Our starting point was a 93-residue minibinder set against an Smr domain protein from Bacillota.

The target's sequence: MNRKGGMTMIRYVTAQQVEIDIHEMKREQAKKYLERFLSSANGNVREVTVIHGFSGGTVLRDMVQKGLKHHRIKAKLRSFNPGITILELN

The starting binder's sequence: QELLPRLLFVVDEDDDLFDVLDKQIKKSEGNRRFKYELLFILYSGLEGDLDEGEKLGNKLADKYYSGKRAKRTKKIIKEIFDSAIELKREQSQ

Predicted complex (target, then binder):
Amino acid sequence: MNRKGGMTMIRYVTAQQVEIDIHEMKREQAKKYLERFLSSANGNVREVTVIHGFSGGTVLRDMVQKGLKHHRIKAKLRSFNPGITILELN
Amino acid sequence: QELLPRLLFVVDEDDDLFDVLDKQIKKSEGNRRFKYELLFILYSGLEGDLDEGEKLGNKLADKYYSGKRAKRTKKIIKEIFDSAIELKREQSQ
Repeated sequence: MNRKGGMTMIRYVTAQQVEIDIHEMKREQAKKYLERFLSSANGNVREVTVIHGFSGGTVLRDMVQKGLKHHRIKAKLRSFNPGITILELN
Repeated sequence: QELLPRLLFVVDEDDDLFDVLDKQIKKSEGNRRFKYELLFILYSGLEGDLDEGEKLGNKLADKYYSGKRAKRTKKIIKEIFDSAIELKREQSQ
């Protein structure tokens, strides 16, 4: 978990559900951050809500939906909130 | 019934979003089909005109529902599209 002056990019909603806010990050920084998180994530984490918004147009959304690959990712889910993508993990 | 609490749908990395939604629409009936059609409208609006998307969503609600249910559904549609509009506005600044 990273802490930056009382704010964090990661919030554990439950032991199985994590929120990660990348909307202020550049694409490559965000991709590396997510890859590192997924590689080190506790095995009981089953759902990651990635808050990407529309920073730089669709760059972050497209990276998460189309560019991000990791063996822990079982599925990528969309919803009526277009600023997030939900990663369902193995 | 819950109209929109957390309809989640899968988009495989190599798939086109609108192709996935079209397939889900064709496989669905009733409330579920309405939800997938509304998602299609929302994501189309994000690439184009969200005000027109909301209008299309309201027409869709009238196609599927009537009376109090149509009214409640349109209120939810407004909330969804208002949120999407604000999200796009924020990233433009």

The binder's opening loop ran along a target strand, with binder F9 and V11 making backbone hydrogen bonds to target R78 and K76. Binder L4, L7, L38, L39, L42 and I80 gathered around the target's F80, while the binder's second and fourth helices also reached target F54 and P82. Every structure and outcome we will look at was computed, and none was measured in an experiment. Each round made one mutation in the current lead, meaning the best design up to that point.

## Round 1: E13D

We begin with E13D, which shortened an acidic binder loop residue lying against target K66 and K69. The model suggested that affinity stayed where it was, so the starting design remained the lead. The aspartate formed salt bridges with target K69 and K76 and a backbone hydrogen bond to K66, but these brought no evident advantage.

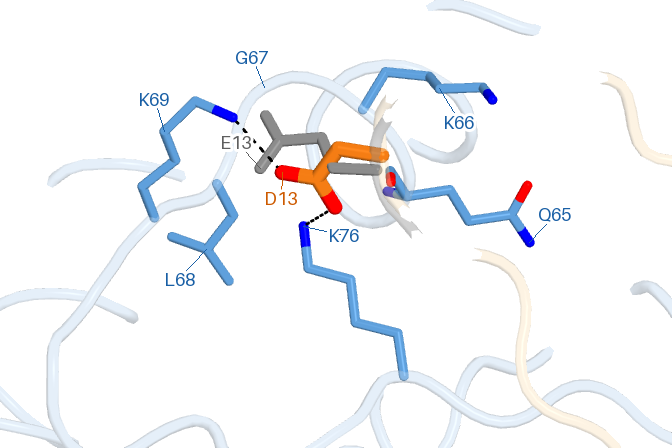
E13D near target K66, K69 and K76, with the old side chain gray, the new one orange and target residues blue. These views use one predicted model apiece and draw its polar contacts as dashes; the text follows the consensus of the predictions, so the two can differ.

## Round 2: L8T

In the same loop, L8T replaced a leucine that rested on target L77 and I86. All told, the variant was predicted to bind more strongly, and it became the current lead. Threonine kept only the L77 contact, while elsewhere binder L87 picked up target G53. Its branched side chain may favor an extended backbone beside the target strand, though the contacts alone did not explain the gain.

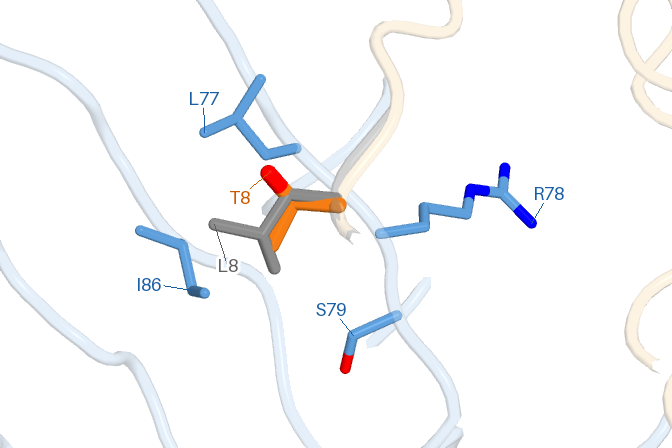
L8T beside target L77 and I86.

## Round 3: S92N

S92N changed a serine in the binder's tail that had no lasting contact with the target. With it present, the binder's hold was expected to stay the same, and the lead stood. Asparagine found no partner either, and binder L87 slipped off target G53 at no apparent cost.

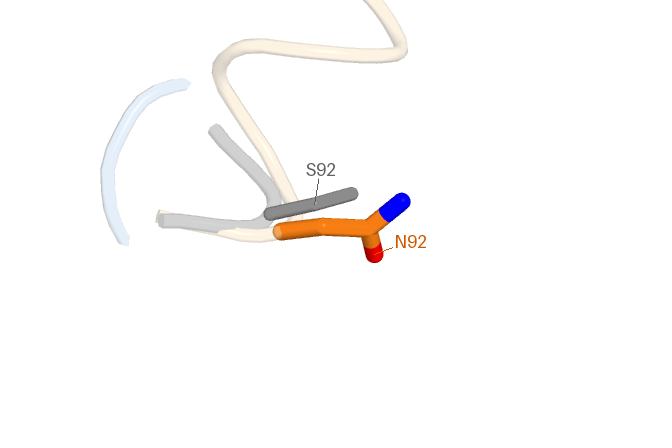
S92N, with no target residue near enough to draw.

## Round 4: L87R

L87R put a charge on the binder's fourth helix, where leucine had touched target G53, F54 and P82. The model suggested lower affinity, and the mutation was dropped. The variant could not be placed reliably, but a charged group plausibly suited this largely nonpolar patch poorly.

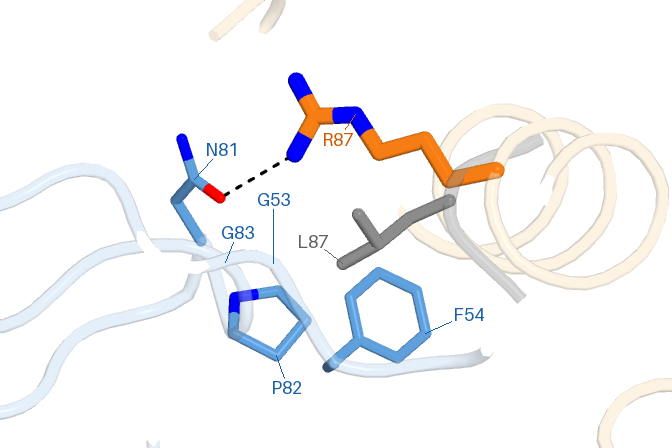
L87R with target G53, F54 and P82.

## Round 5: Y43R

On the second helix, Y43R replaced a tyrosine that leaned on target P82 and hydrogen-bonded to the backbone of target S79. Overall, this variant was predicted to bind far more weakly, and it was set aside. No dependable arrangement emerged. Arginine can donate hydrogen bonds, but it probably could not replace a rigid ring that both covered the proline and positioned a hydroxyl.

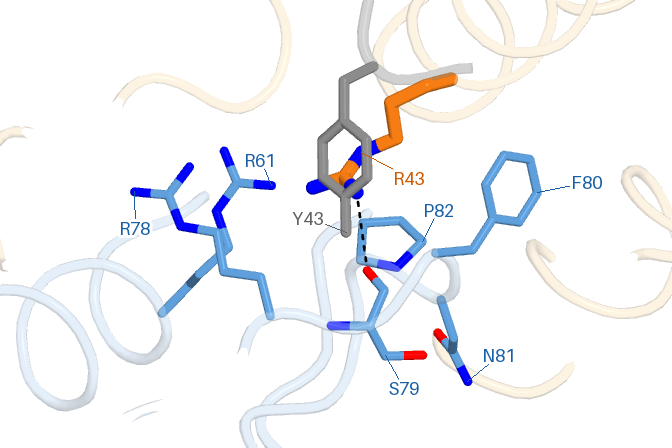
Y43R with target R78, S79 and P82.

## Round 6: E13F

In the current lead, binder E13 touched target K66 and formed salt bridges with K69 and K76. E13F swapped that acid for an aromatic ring. With phenylalanine there, the hold was expected to loosen, so the lead kept glutamate. The new contacts were uncertain, but losing the charge that paired with those lysines was the likely cause.

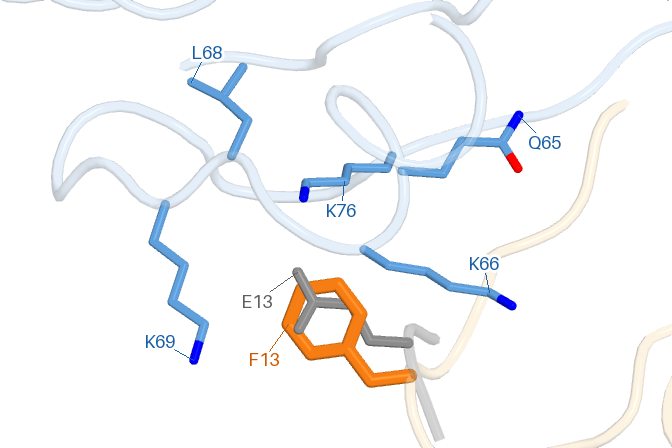
E13F among target K66, K69 and K76.

## Round 7: E13K

E13K reversed the charge of the same glutamate, the partner of target K69 and K76. The model pointed to lower affinity than the lead's, and the mutation was not kept. It offered no trustworthy placement, although we can infer that a lysine facing other lysines would trade attraction for repulsion.

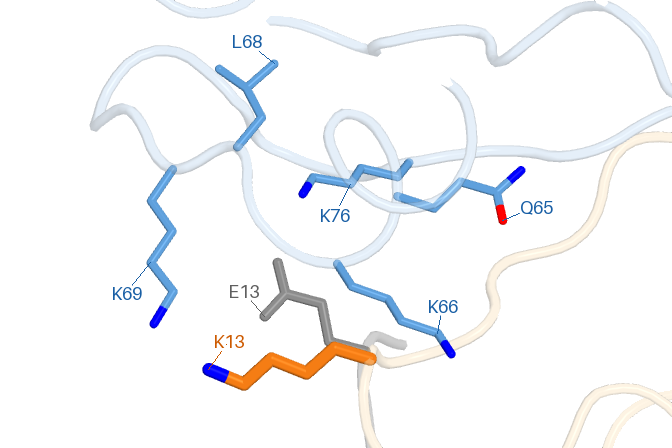
E13K among target K66, K69 and K76.

## Round 8: L39I

L39I exchanged a second-helix leucine, nestled against target F80, for its isomer. In the end, computed binding was far weaker, and leucine stayed. The variant's position was too uncertain to read contacts from. Isoleucine branches closer to the backbone, which may have spoiled the fit around the ring or strained the helix.

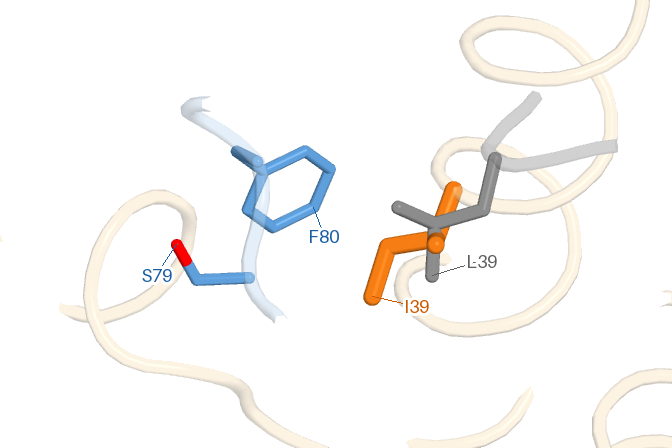
L39I next to target S79 and F80.

## Round 9: L46R

Further along that helix, L46R replaced a leucine lying on target F54 and P82. With arginine in place, the hold was predicted to loosen greatly, and the lead was unchanged. The model settled on no clear binding arrangement. Burying a charge against two nonpolar rings was presumably costly.

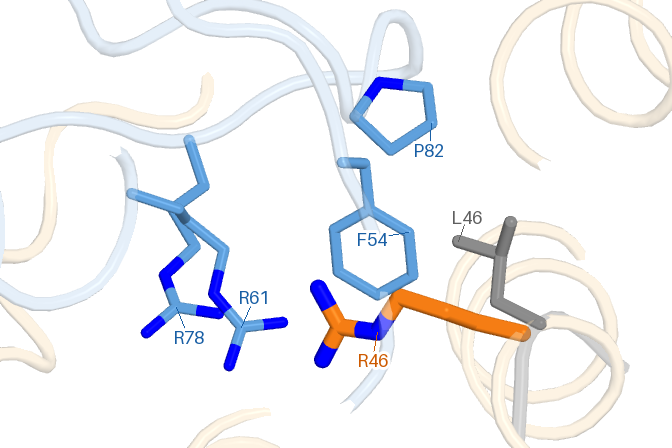
L46R, with the variant laid onto the earlier design's pose, near target F54 and P82.

## Round 10: E13D

E13D now came alongside L8T, shortening the glutamate that touched target K66 and paired with K69 and K76. The model suggested much higher affinity, and this became the current lead.

Aspartate kept both salt bridges and made a backbone hydrogen bond to K66. Binder V10 regained target A75 and binder V11 regained its backbone bond with K76, both seen in the starting design, while binder L17 left target R78. Perhaps the shorter acid drew the loop closer to the strand. Recall that this mutation made little difference in round 1, so its predicted benefit depended on threonine at position 8.

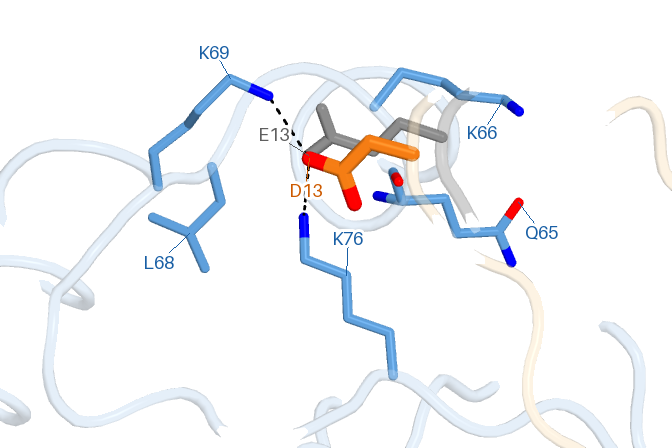
E13D with target K66, K69 and K76.

## Round 11: L7F

L7F enlarged a binder loop residue that only grazed target R78, S79 and F80. All told, the variant was predicted to bind more strongly, and it took over as the current lead. Phenylalanine settled against F80, suggesting that the larger ring filled space leucine had barely reached.

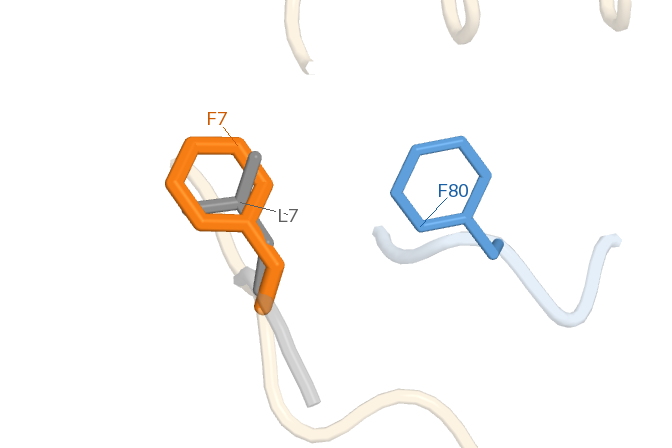
L7F beside target F80.

## Round 12: S92N

S92N was tried again in this lead, where the serine still lacked a stable target partner. The hold was expected to remain as it was, and serine stayed. Binder L87 gained target G83, but the asparagine itself remained unengaged, which probably explained the indifference.

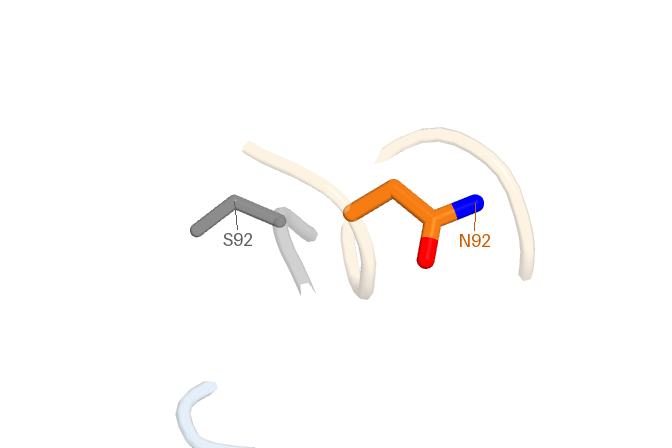
S92N, with no target residue within drawing distance.

## Round 13: E2D

At the binder's other end, E2D shortened a glutamate with no persistent target contact. The model left affinity about where it was, and the mutation was not adopted. Binder L87 again reached target G83, while the aspartate seemed too remote from the interface to matter.

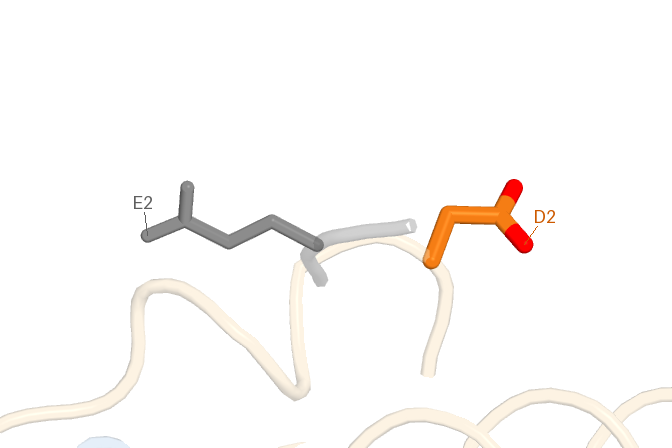
E2D, with the old binder laid onto the new pose and no target residue close enough to show.

## Round 14: D15E

D15E lengthened a binder loop residue that had a backbone hydrogen bond to target K66. On balance, predicted binding was no different, and the lead stood. Glutamate preserved the bond, which apparently did not depend on side-chain length.

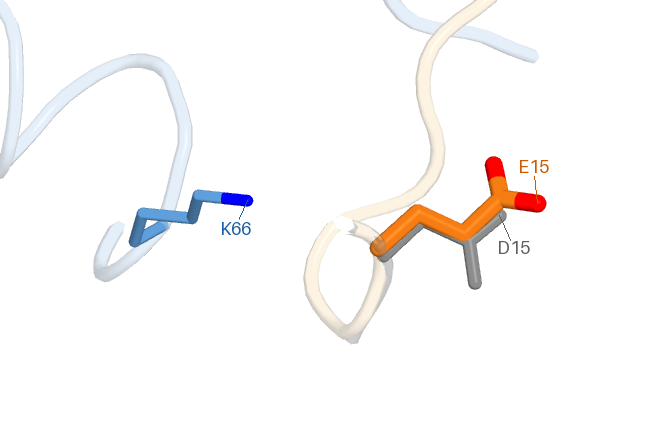
D15E near target K66.

## Round 15: K35Q

K35Q removed the charge from a second-helix residue that just brushed target F80. With glutamine present, the modelled hold was much the same, so lysine stayed. Binder D13 and L87 added contacts with target K66 and G83, respectively, but position 35 remained at the fringe, where its charge probably counted for little.

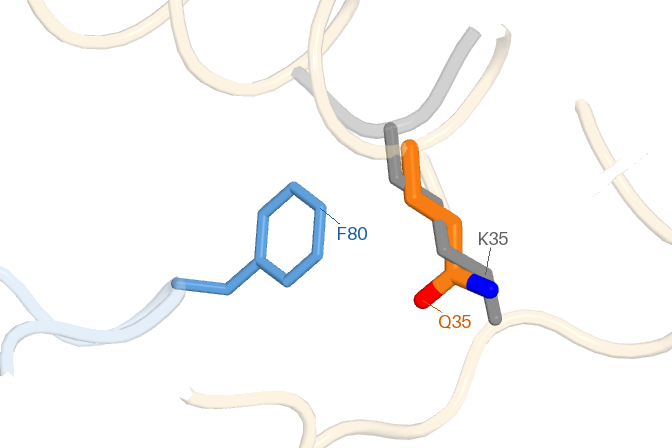
K35Q near target F80.

## Round 16: L87A

L87A trimmed the fourth-helix leucine, which in the current lead rested on target P82. The model suggested essentially unchanged affinity, and the lead was retained. Alanine touched target F54 instead, and binder D13 lost its backbone bond to target K66. Bulk at position 87 appeared dispensable.

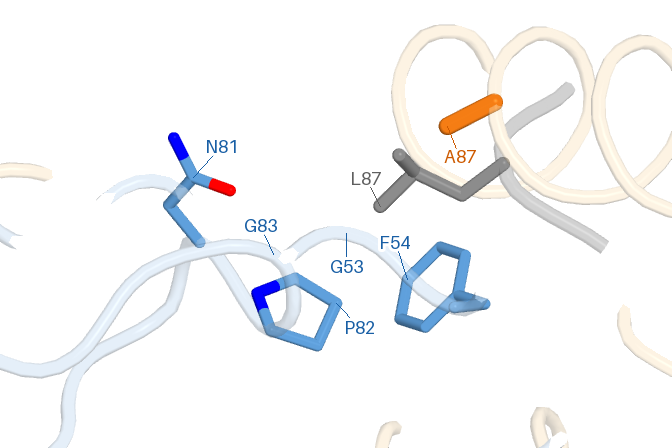
L87A with target F54 and P82.

## Round 17: L87W

L87W replaced that same leucine on target P82 with a much larger ring system. All told, the variant was predicted to bind no differently, and leucine stayed. Tryptophan spread across target I51, G53, F54, P82 and G83 and hydrogen-bonded to N81, so a wider footprint did not guarantee a gain. With small and large residues both tolerated, arginine's trouble in the earlier lead was probably its charge.

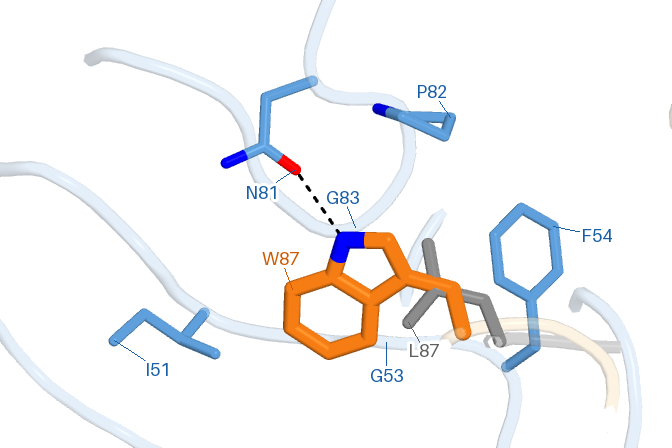
L87W among target I51, G53, F54, N81, P82 and G83.

## The final design and what the predictions favored

The best design overall came from round 11. It carried L7F, L8T and E13D, and was predicted to bind far better than the start.

Its sequence: QELLPRFTFVVDDDDDLFDVLDKQIKKSEGNRRFKYELLFILYSGLEGDLDEGEKLGNKLADKYYSGKRAKRTKKIIKEIFDSAIELKREQSQ

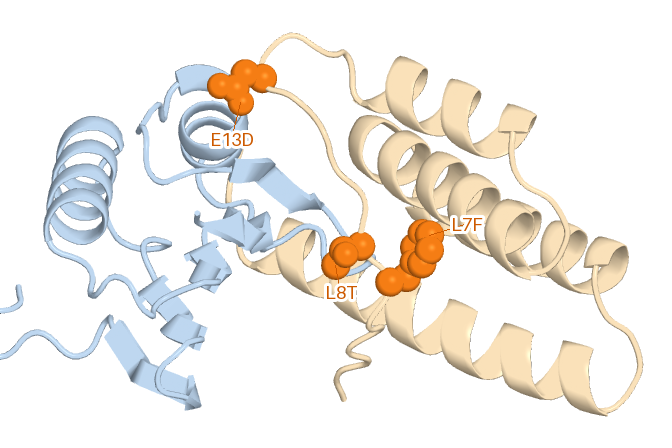
The whole final complex, with the target pale blue, the binder pale orange and side chains that differ from the start as orange spheres.

So what did this target want? The predictions favored a close nonpolar enclosure for target F80, built from binder F7, L38, L39, L42 and I80, with a ring preferred at 7 and leucine at 39. Next to it, they favored binder Y43 linking target S79 and P82, and binder L46 covering target F54 and P82. Along the target strand, they favored backbone pairing through binder F9 and V11, threonine at 8, and an acid at 13 facing target K69 and K76, ideally aspartate together with that threonine.

The substitutions tried at binder positions 2, 15, 35 and 92 mattered little, and 87 accepted nonpolar side chains of very different sizes. By these predictions, the things to avoid in the binder were arginine at 43, 46 or 87, isoleucine at 39, and losing the negative charge at 13.